The target is a DUF3168 domain-containing protein.

Target sequence: MMDAQQSLFTGLKMKIEALGLSVYDGGMPSEDEPYPFVYLADNTMRDMMVKGSGIGTVSQNIHVWQNDSKKRGTLSRIAAEVMEVCREFEEYGGTGYTLRSLSQKIISDNSTAEPLMHAIIEAEYYYS

Starting nanobody (VHH) binder, numbered sequentially along the chain: EVQLVESGGGLVQAGGSLRLSCVASGINISIGFMAWYRQPPGNERDWVATIFYGDIQYADSVKGRFTVSRDNAKNTLYLQMNSLEPEDTATYYCWDFPHRIWGQGTLVTVSS

Backbone model:
């Protein structure tokens, strides 16, 4: 049985890959990695110093880059699809998840000839 | 314009330490997806380490000896290299993955 952090990571990766997106999680990136691509950053587990179960949380940061809106759709549309995966995510590897918060920030960089768009998505869950 | 400039290389004896710097302009290093690579003389460029937010990963050959950090106020990525070995001799490059930009490199020579 995977722990809650690993189950969240693995489960979200599989669901995002099912959207047809390339998902990466570390190691040595290819110089030629095509856009759009998704990177799953570190996740965080917090235990509260209080009585009772269900106060602990785990979160996952999800990053999407897109440099050309004519490829696999616009960044905002891709980010919305990923957000929906996070909203629908309820279980993986014997661990249940209840969404506590979900946020999105989109950053654009127009300093190059081809604009780079970057979406930052954070999903936080109570786990059981 | 996006630009990366490495510095801090030099000649050092085996067992010694060096700290390399990569100063970035035109990108915000705090949200960057960056890496260190090295190219030994006469060989291909090898991956050394990757940093993305608080997620740092190292090649097996440098784990425990090299440490990546950054100073967001100075928009600078660092590579602290300890317990250097002659096999660490290489030109070290920083790389920004989303923009596909290399720095010019800084030479590290480790003598026995």
């Amino acid at each position: 049985m995977m722990d809650a952090q690993q189950s969240l990571f693995t489960g979200l990766k599989m669901k995002i890959e099912a959207l047809g997106l390339s998902v990466y999680d570390g190691g040595m990136p290819s110089e030629d990695e095509p856009y759009p691509f998704v990177y799953l950053a570190d996740n965080t587990m917090r235990d509260m110093m209080v009585k009772g179960s269900g106060i602990g949380t785990v979160s996952q940061n999800i990053h999407v880059w897109q440099n050309d809106s004519k490829k696999r759709g616009t960044l905002s549309r891709i980010a919305a699809e990923v957000m929906e995966v996070c909203r629908e995510f309820e279980e993986y590897g014997g661990t249940g998840y209840t969404l506590r918060s979900l946020s999105q920030k989109i950053i654009s960089d127009n300093s190059t000839a081809e604009p780079l768009m970057h979406a930052i998505i954070e999903a936080e869950y109570y786990y059981s | 314009e996006v630009q990366l400039v490495e510095s801090g290389g030099g000649l050092v004896q085996a067992g010694g330490s060096l700290r390399l710097s990569c100063v970035a302009s035109g990108i915000n290093i705090s949200i960057g997806f960056m890496a260190w690579y090295r190219q030994p003389p006469g060989n291909e460029r090898d991956w050394v380490a990757t940093i993305f937010y608080g997620d740092i990963q190292y090649a097996d050959s440098v784990k425990g000896r090299f440490t990546v950090s950054r100073d967001n106020a100075k928009n600078t990525l660092y590579l602290q290299m300890n317990s250097l070995e002659p096999e660490d001799t290489a030109t070290y490059y920083c790389w920004d993955f989303p923009h596909r930009i290399w720095g010019q490199g800084t030479l590290v020579t480790v003598s026995s």

Every gain, loss and unchanged result described here is a computational estimate, as is every structure, and none has been measured.

The first mutant carries F52H in the binder's CDR2 loop and ranks about level with the starting design. F52 rests against the target's Y39, A41, H63 and W65. The smaller, more polar histidine keeps Y39 and H63, loses A41 and forms a hydrogen bond to W65, while binder R100 loses touch with target Y35. The new bond may offset the lost packing. The starting design remains the current lead.

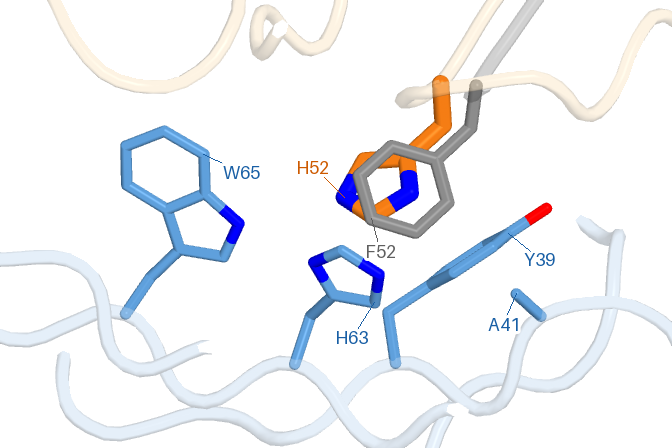
F52H near target Y39, A41, H63 and W65, with the old side chain in gray, the new one in orange and target residues in blue. Throughout, dashed lines are the polar contacts of just the one model drawn; only those that persist from model to model count as bonds in the text.

Pairing F33Q in CDR1 with T50E in CDR2 gives a mutant that ranks lower. F33 lies against the target's P29 and Y39, whereas T50 has no consistent partner. The mutant cannot be placed reliably on the target, so its contacts are unknown. Losing a nonpolar ring beside proline and tyrosine is a plausible cost, but the added charge could also matter.

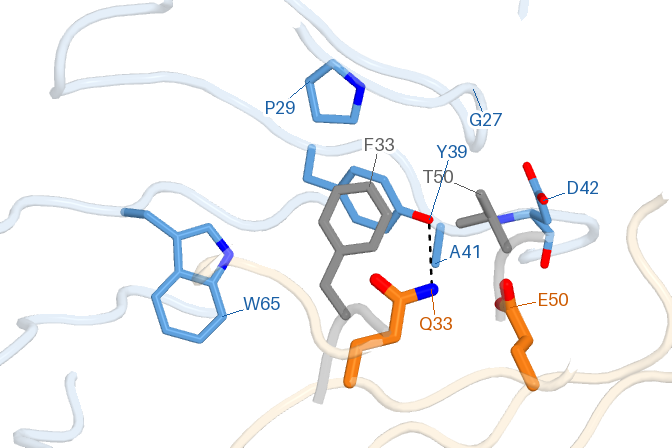
F33Q and T50E, with target residues including P29, Y39 and D42.

F97D, in CDR3, also ranks lower than the current lead. The phenylalanine contacts the target's P29, E33 and F37, and with aspartate there is no dependable model of the complex. A carboxylate is probably a poor match for a site that combines nonpolar rings with the negative charge of target E33.

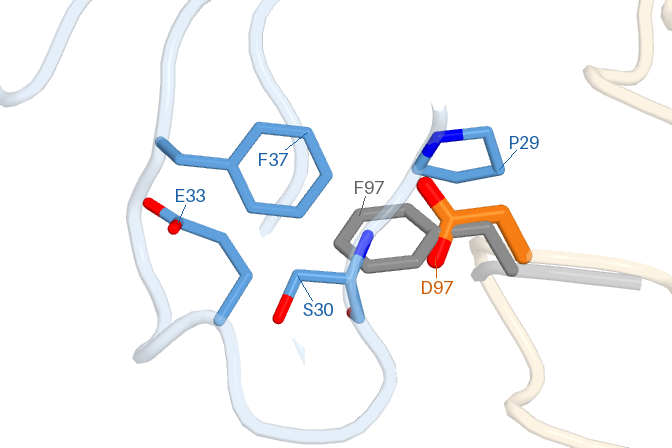
F97D beside target P29, S30, E33 and F37.

Reversing a CDR2 charge with D55K leaves the ranking essentially unchanged. D55 only grazes the target's A41 and D42, and lysine is similarly peripheral, brushing D25, G26 and D42. Elsewhere, binder Y53 gains target A41, and binder Y37 loses target M28. A positive charge near acidic residues may look attractive, but such glancing contact seems to bring little, and the replacement is not kept.

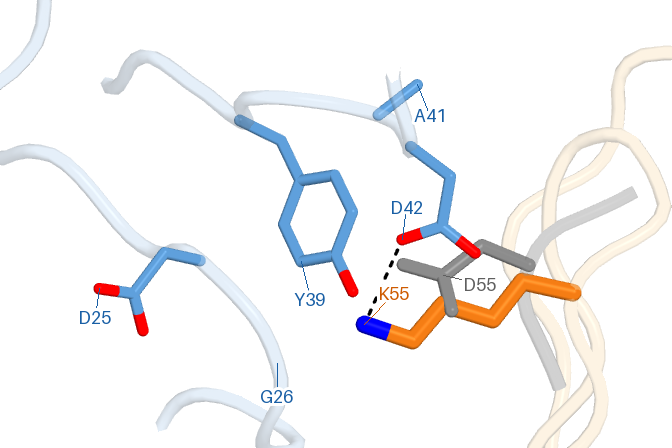
D55K with target D25, G26, Y39, A41 and D42.

The next mutant combines T50R and Y53N in CDR2 with P98M in CDR3, and it ranks lower. In the current lead, T50 makes no steady contact, Y53 leans on target H63, and P98 meets target W65 while forming a backbone hydrogen bond with target Y35. The mutant's placement is uncertain. Removing proline may loosen CDR3, although that cannot be separated from the other replacements.

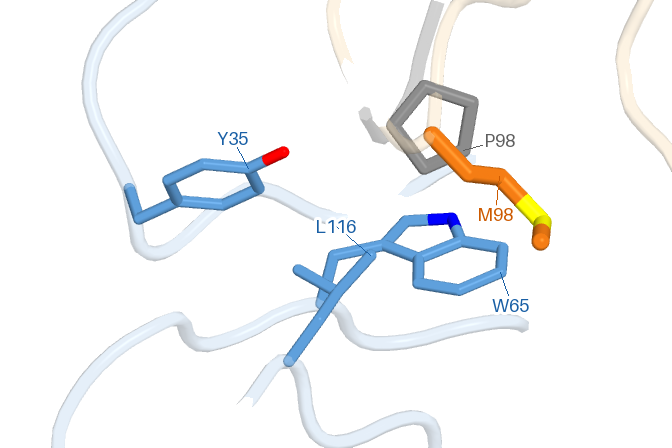
P98M near target Y35, W65 and L116.

With D55Y in CDR2, the design ranks about the same. Tyrosine reaches the target's T44, where aspartate only skimmed A41 and D42. An extra contact does not necessarily improve a design, and position 55 appears tolerant in this setting. The current lead keeps its aspartate.

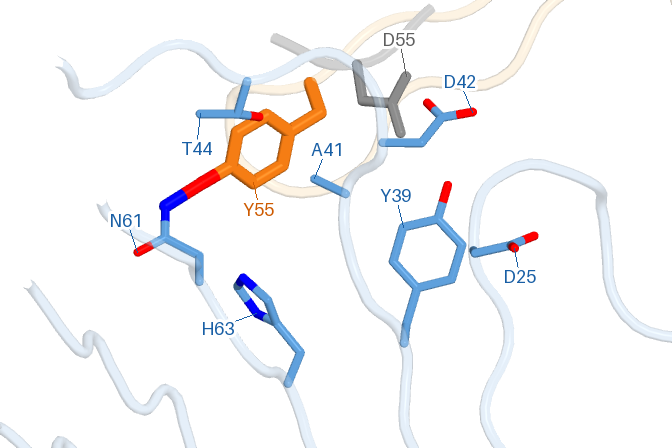
D55Y among target residues including A41, D42 and T44.

Y53H in CDR2, together with F97S and R100G in CDR3, lowers the ranking. These replacements alter the ring against target H63, remove the ring against target P29, E33 and F37, and delete an arginine side chain that touches target Y35 and hydrogen-bonds to the backbone of E31 and E33. No trustworthy arrangement emerges for the mutant, so the damage cannot be assigned to any one loss.

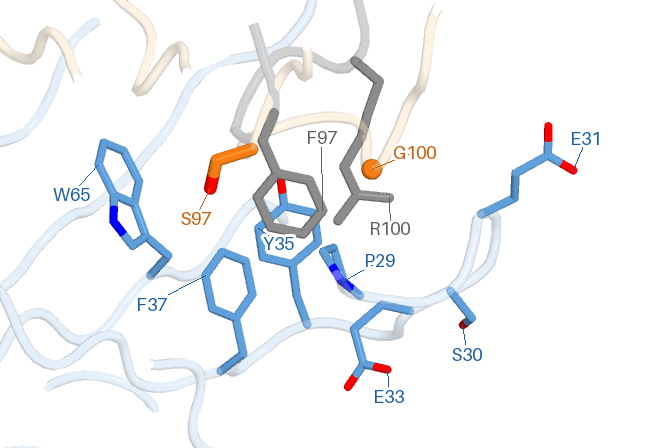
F97S and R100G, with target residues including P29, E31, E33, Y35 and F37.

A mutant bearing Y53K in CDR2 and W95Y and R100E in CDR3 likewise ranks lower. Beforehand, Y53 contacts target H63, W95 contacts target E31, and R100 bonds to the backbone of the target's acidic E31–E33 stretch. The new contacts cannot be modelled with confidence. Glutamate cannot donate arginine's hydrogen bonds and may be repelled by that loop, though its effect is not isolated here.

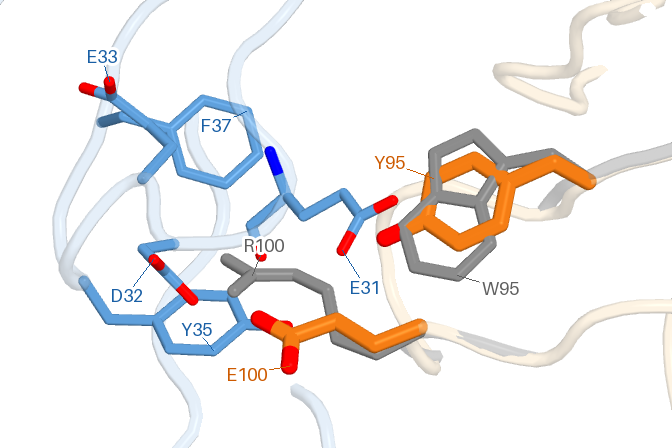
R100E and W95Y near target E31, D32, E33, Y35 and F37, with the mutant laid onto the earlier design's pose.

F33W, in CDR1, ranks far higher and becomes the current lead. Phenylalanine reached the target's P29 and Y39. Tryptophan keeps both, adds Y24, M28, F37 and W65, and hydrogen-bonds to the backbone of target G27. Binder D55 also gains a hydrogen bond to target Y39. Because this replacement comes alone, it earns the credit. The likely reason is that the larger indole fills an aromatic, nonpolar site more completely while offering an NH group that phenylalanine lacks.

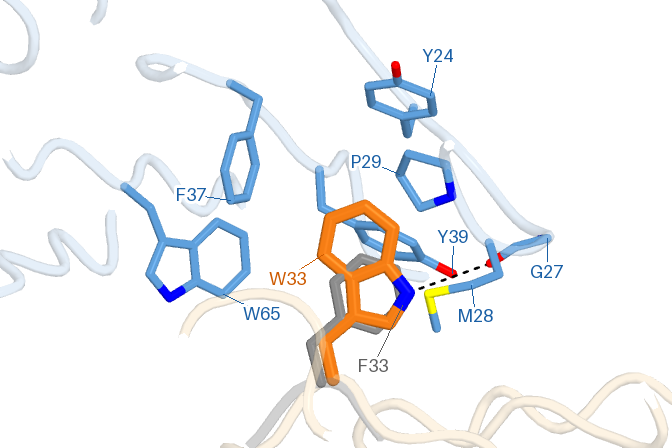
F33W with target Y24, G27, M28, P29, F37, Y39 and W65.

Made on this W33 design, the CDR3 replacement R100K ranks lower. Lysine retains the positive charge, the hydrogen bonds to the backbone of target E31 and E33, and the contact with target Y35. The visible loss is elsewhere, between binder W33 and target M28. The contacts at position 100 do not explain the preference for arginine.

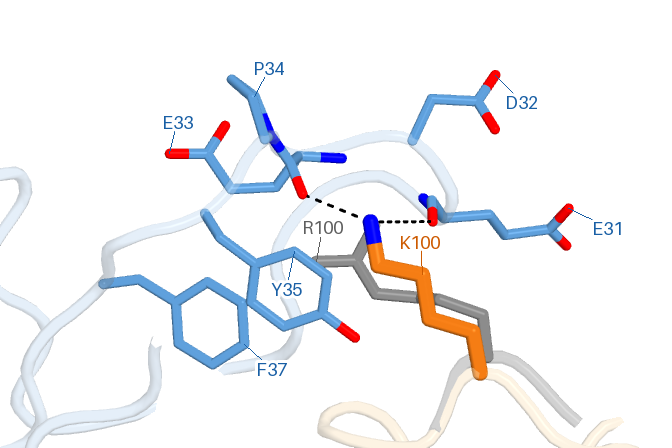
R100K beside target residues including E31, E33 and Y35.

Shrinking neighbouring CDR2 residues with F52V and Y53S moves the design higher, and both replacements are carried forward. F52 lay against target Y39, H63 and W65, of which valine keeps only Y39. Serine gives up tyrosine's packing against target H63 and merely brushes it and A41.

Meanwhile, binder I31 gains target I107, and binder D55 settles against target Y39 and bonds to the backbone of D42, although binder W33 loses its bond to target G27. Smaller side chains may let nearby residues fit more closely, but neither replacement is tested alone.

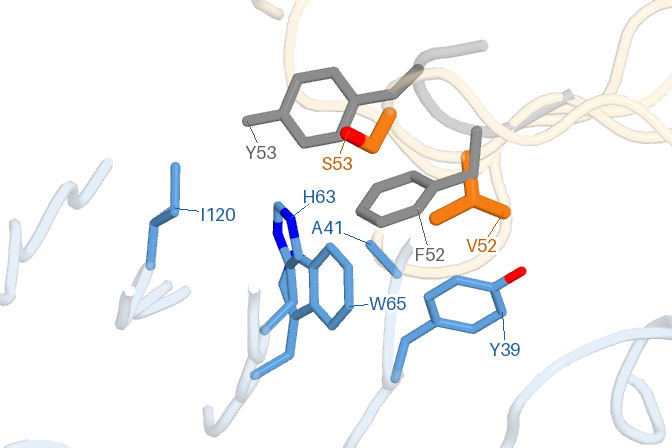
F52V and Y53S with target Y39, A41, H63, W65 and I120.

The next mutant changes all three CDRs, with W33M, Q57N and F97A. It ranks higher and takes over as the current lead. The binder shifts on the target. Methionine, flexible and nonpolar, keeps target F37, Y39 and W65 but releases Y24, M28 and P29. Alanine only skims target M28, where F97 had contacted M28, P29, E33 and F37.

Q57 had touched target G26 and bonded to the backbone of G27. The shorter N57 instead hydrogen-bonds to the backbone of target D25, L40 and D42 and nestles against Y39, A41 and D42. Its amide can both donate and accept hydrogen bonds, which suits exposed backbone. In the binder's framework, Y37 now bonds to the backbone of target M28, and W47 meets target G26. Binder I31 trades target H118 for D109, while binder T50 loses target M28 and binder V52 loses target Y39. Removing bulk may permit this new fit, but the gain belongs to the combination.

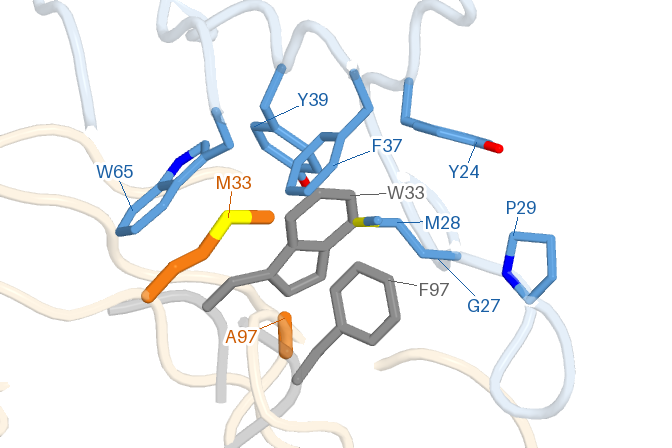
W33M and F97A among target residues including M28, P29, F37, Y39 and W65.

I31A and G32L in CDR1, with H99N in CDR3, rank lower as a set. I31 contacted target I107 and D109, whereas alanine only grazes W65 and H118. Leucine, like the glycine before it, makes only faint contact. H99 hydrogen-bonded to target T112 and lay against T112 and L116, but asparagine finds no stable partner. These losses probably outweigh the new contacts of binder M33 with target M28 and binder V52 with target W65.

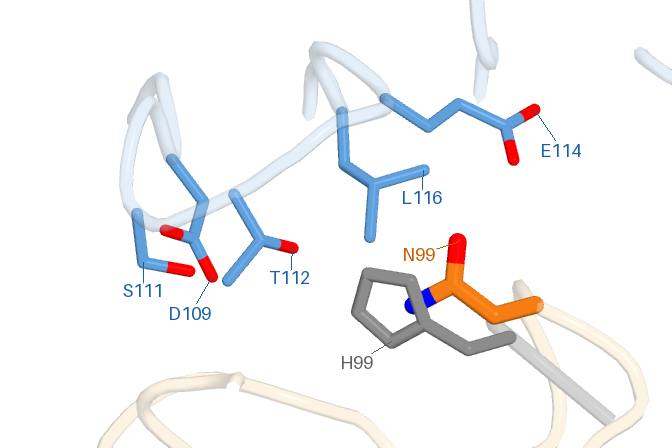
H99N near target D109, S111, T112, E114 and L116.

Combining I27L in CDR1, V52W in CDR2 and H99S in CDR3 sends the ranking far lower. Leucine firms up a slight contact with target S111, and tryptophan extends from valine's partner, target H63, to H118 and I120. Serine, however, loses histidine's hold on target T112 and L116. The binder shifts, with its I31 leaving target I107 and D109 for N110 and S111, its N28 bonding backbone to backbone with target S111, and its M33 losing target F37. The new contacts seem to come at the expense of a better overall fit.

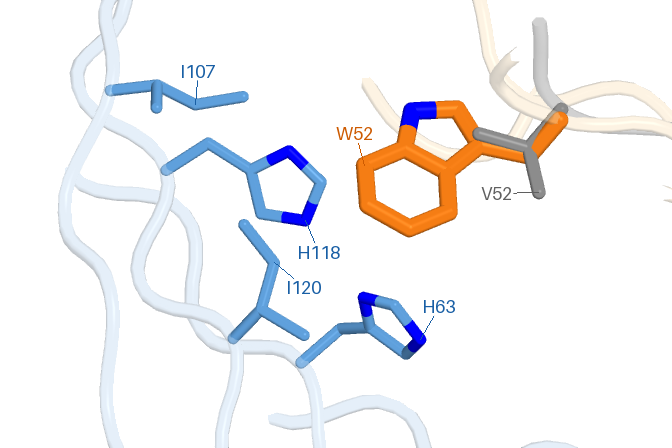
V52W with target H63, I107, H118 and I120, with the old binder laid onto the new pose.

The mutant with I31L and M33P in CDR1 and N57S in CDR2 ranks far lower too. In a shifted complex, leucine meets target H118 instead of I107 and D109, and proline keeps only Y39 of methionine's aromatic partners. Serine bonds to the backbone of target G27 in place of asparagine's network. Binder Y37 and W47 lose their links to target M28 and G26. Gains such as a bond from binder H99 to target D109 apparently cannot make up for so much disruption.

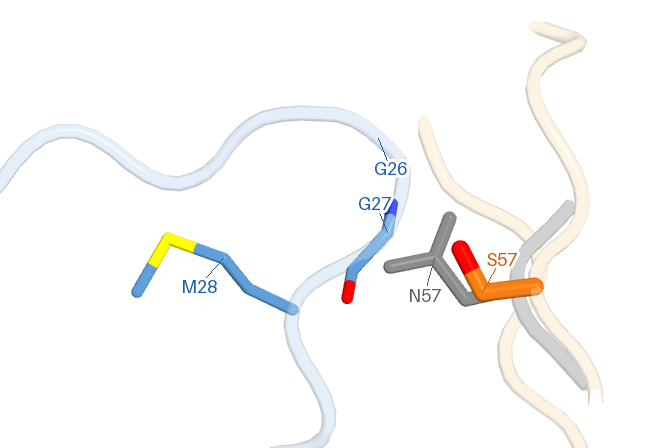
N57S near target G26, G27 and M28, with the old binder superimposed on the new pose.

G32I and M33F in CDR1, plus N57F in CDR2, produce a much lower ranking. Isoleucine finds no steady contact where glycine had brushed target W65. F33 meets target P29, F37 and Y39 but lacks methionine's contact with W65. F57 lies against target G26 and G27, and its ring cannot reproduce asparagine's hydrogen bonds. The binder also moves, bringing its D55 close to the like-charged target D42. Both the lost bonds and this repulsion could contribute.

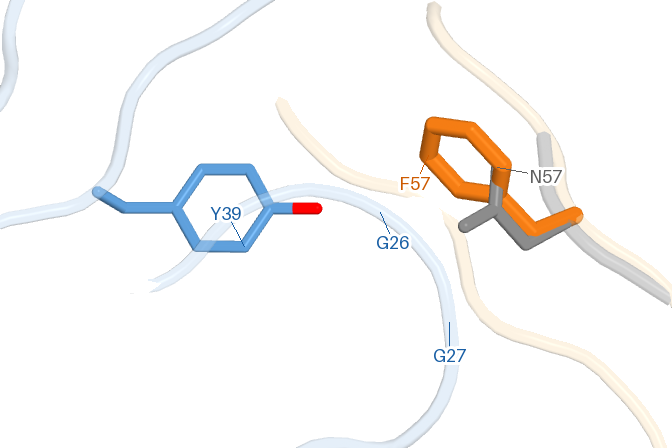
N57F beside target G26, G27 and Y39, with the old binder laid onto the new pose.

Next come I27V and G32R in CDR1 with N57R in CDR2, and the mutant ranks lower. Valine rests on target T112, which isoleucine only grazed. R32 adds a salt bridge to target D109, a hydrogen bond to T112 and contact with L116. R57 forms a salt bridge with target D42 and keeps the backbone bond to D25, but loses those to L40 and D42. Binder T50 also exchanges its bond to target Y39 for one to the backbone of G26. Charged groups pay a price for shedding water, so the salt bridges may be worth less than the neutral bonds lost.

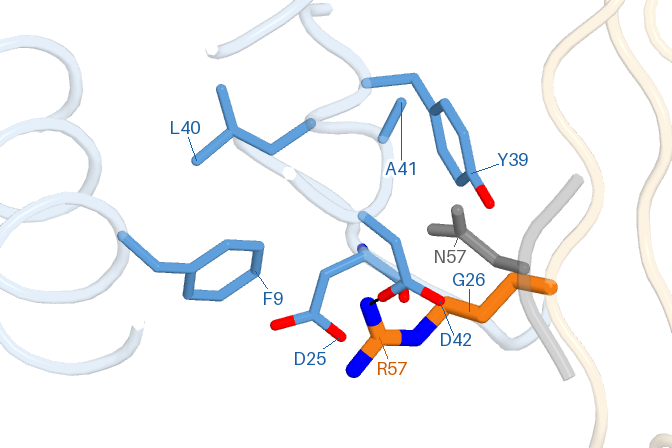
N57R with target residues including D25, Y39, L40 and D42.

M33P in CDR1, N57S in CDR2 and H99R in CDR3 together rank far lower. Proline touches target M28 and W65 but gives up F37 and Y39, and serine replaces asparagine's backbone network with a bond to target D42. Arginine keeps target L116 and swaps T112 for a salt bridge with D109. Binder T50 loses its bond to target Y39, and binder D55 its bond to target H63. Both mutants containing M33P and N57S fall steeply, which casts suspicion on that pair without separating its members.

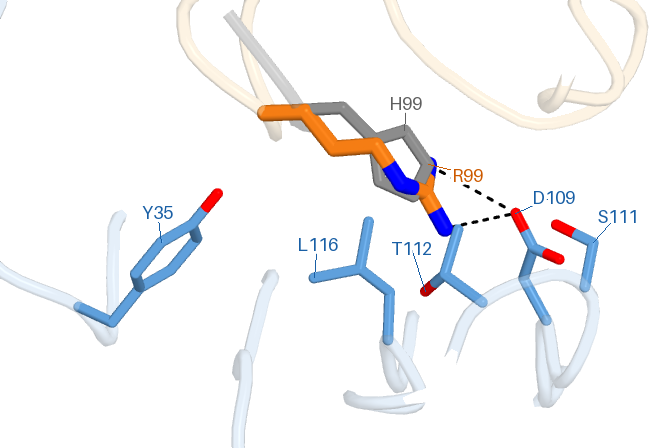
H99R near target Y35, D109, S111, T112 and L116.

P98G, alone in CDR3, ranks far lower than the current lead. Proline makes a backbone hydrogen bond with target Y35 and sits against W65 and L116, while glycine only brushes Y35 and L116. Binder R100 gains a bond to the backbone of target S30, and binder W102 loses contact with that residue. Proline probably supplies both a nonpolar surface and a restrained loop shape, and glycine offers neither.

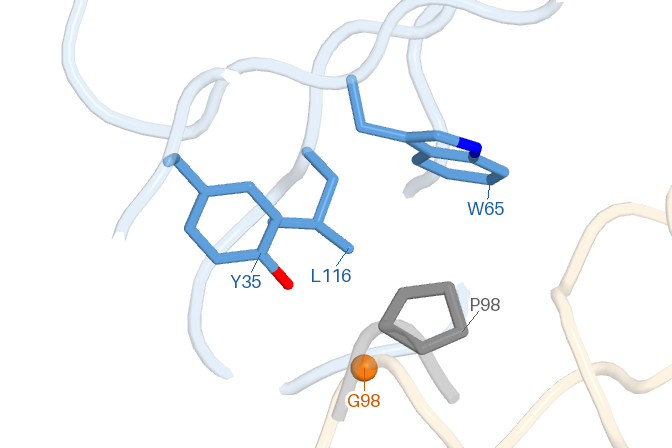
P98G with target Y35, W65 and L116.

The best design overall is therefore the one carrying F33M, F52V, Y53S, Q57N and F97A relative to the start. It ranks far higher than the starting nanobody, and its interface is predicted with confidence.

Final sequence: EVQLVESGGGLVQAGGSLRLSCVASGINISIGMMAWYRQPPGNERDWVATIVSGDINYADSVKGRFTVSRDNAKNTLYLQMNSLEPEDTATYYCWDAPHRIWGQGTLVTVSS

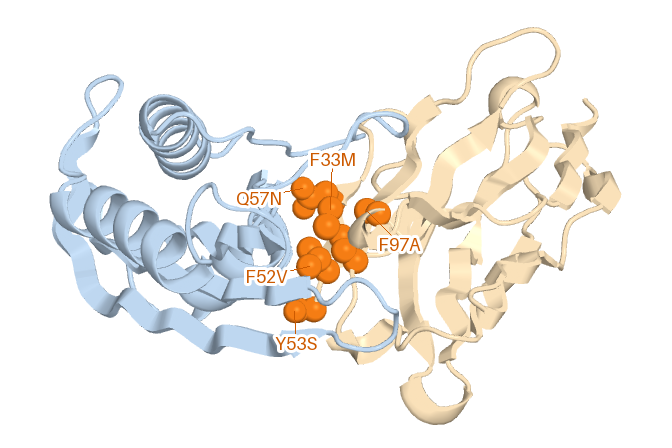
The whole final complex, with the target in pale blue, the binder in pale orange and the side chains that differ from the start as orange spheres.

The predictions favor a binder that covers the target's aromatic F37, Y39 and W65 with nonpolar side chains and hydrogen-bonds to the backbone nearby. At binder position 33, tryptophan is far better than phenylalanine in the starting arrangement, and methionine serves in the shifted one, alongside N57 and A97. Position 57 appears to suit a short, neutral amide that reaches the backbone of target D25, L40 and D42. Single replacements support proline over glycine at binder position 98, against target Y35, W65 and L116, and arginine over lysine at 100, which ends in a salt bridge with target E33.

Around this center, the favored design keeps binder I31 against target I107 and D109, and binder H99 against target T112 and L116. Its T50 hydrogen-bonds to target Y39 and its D55 to target N61 and H63, with further support from binder W95 and framework residues Y37, W47, K63 and W102. Small side chains at binder positions 52, 53 and 97 accompany the better fit, although that evidence comes from combined replacements.

The predictions argue most directly against glycine at binder position 98, lysine at 100 and aspartate at 97. They also disfavor combinations that put proline or glutamine at 33, replace N57 or H99, remove the positive charge at 100, or return a bulky ring to 52. Added salt bridges and larger contact surfaces do not rescue the mutants that disturb these positions.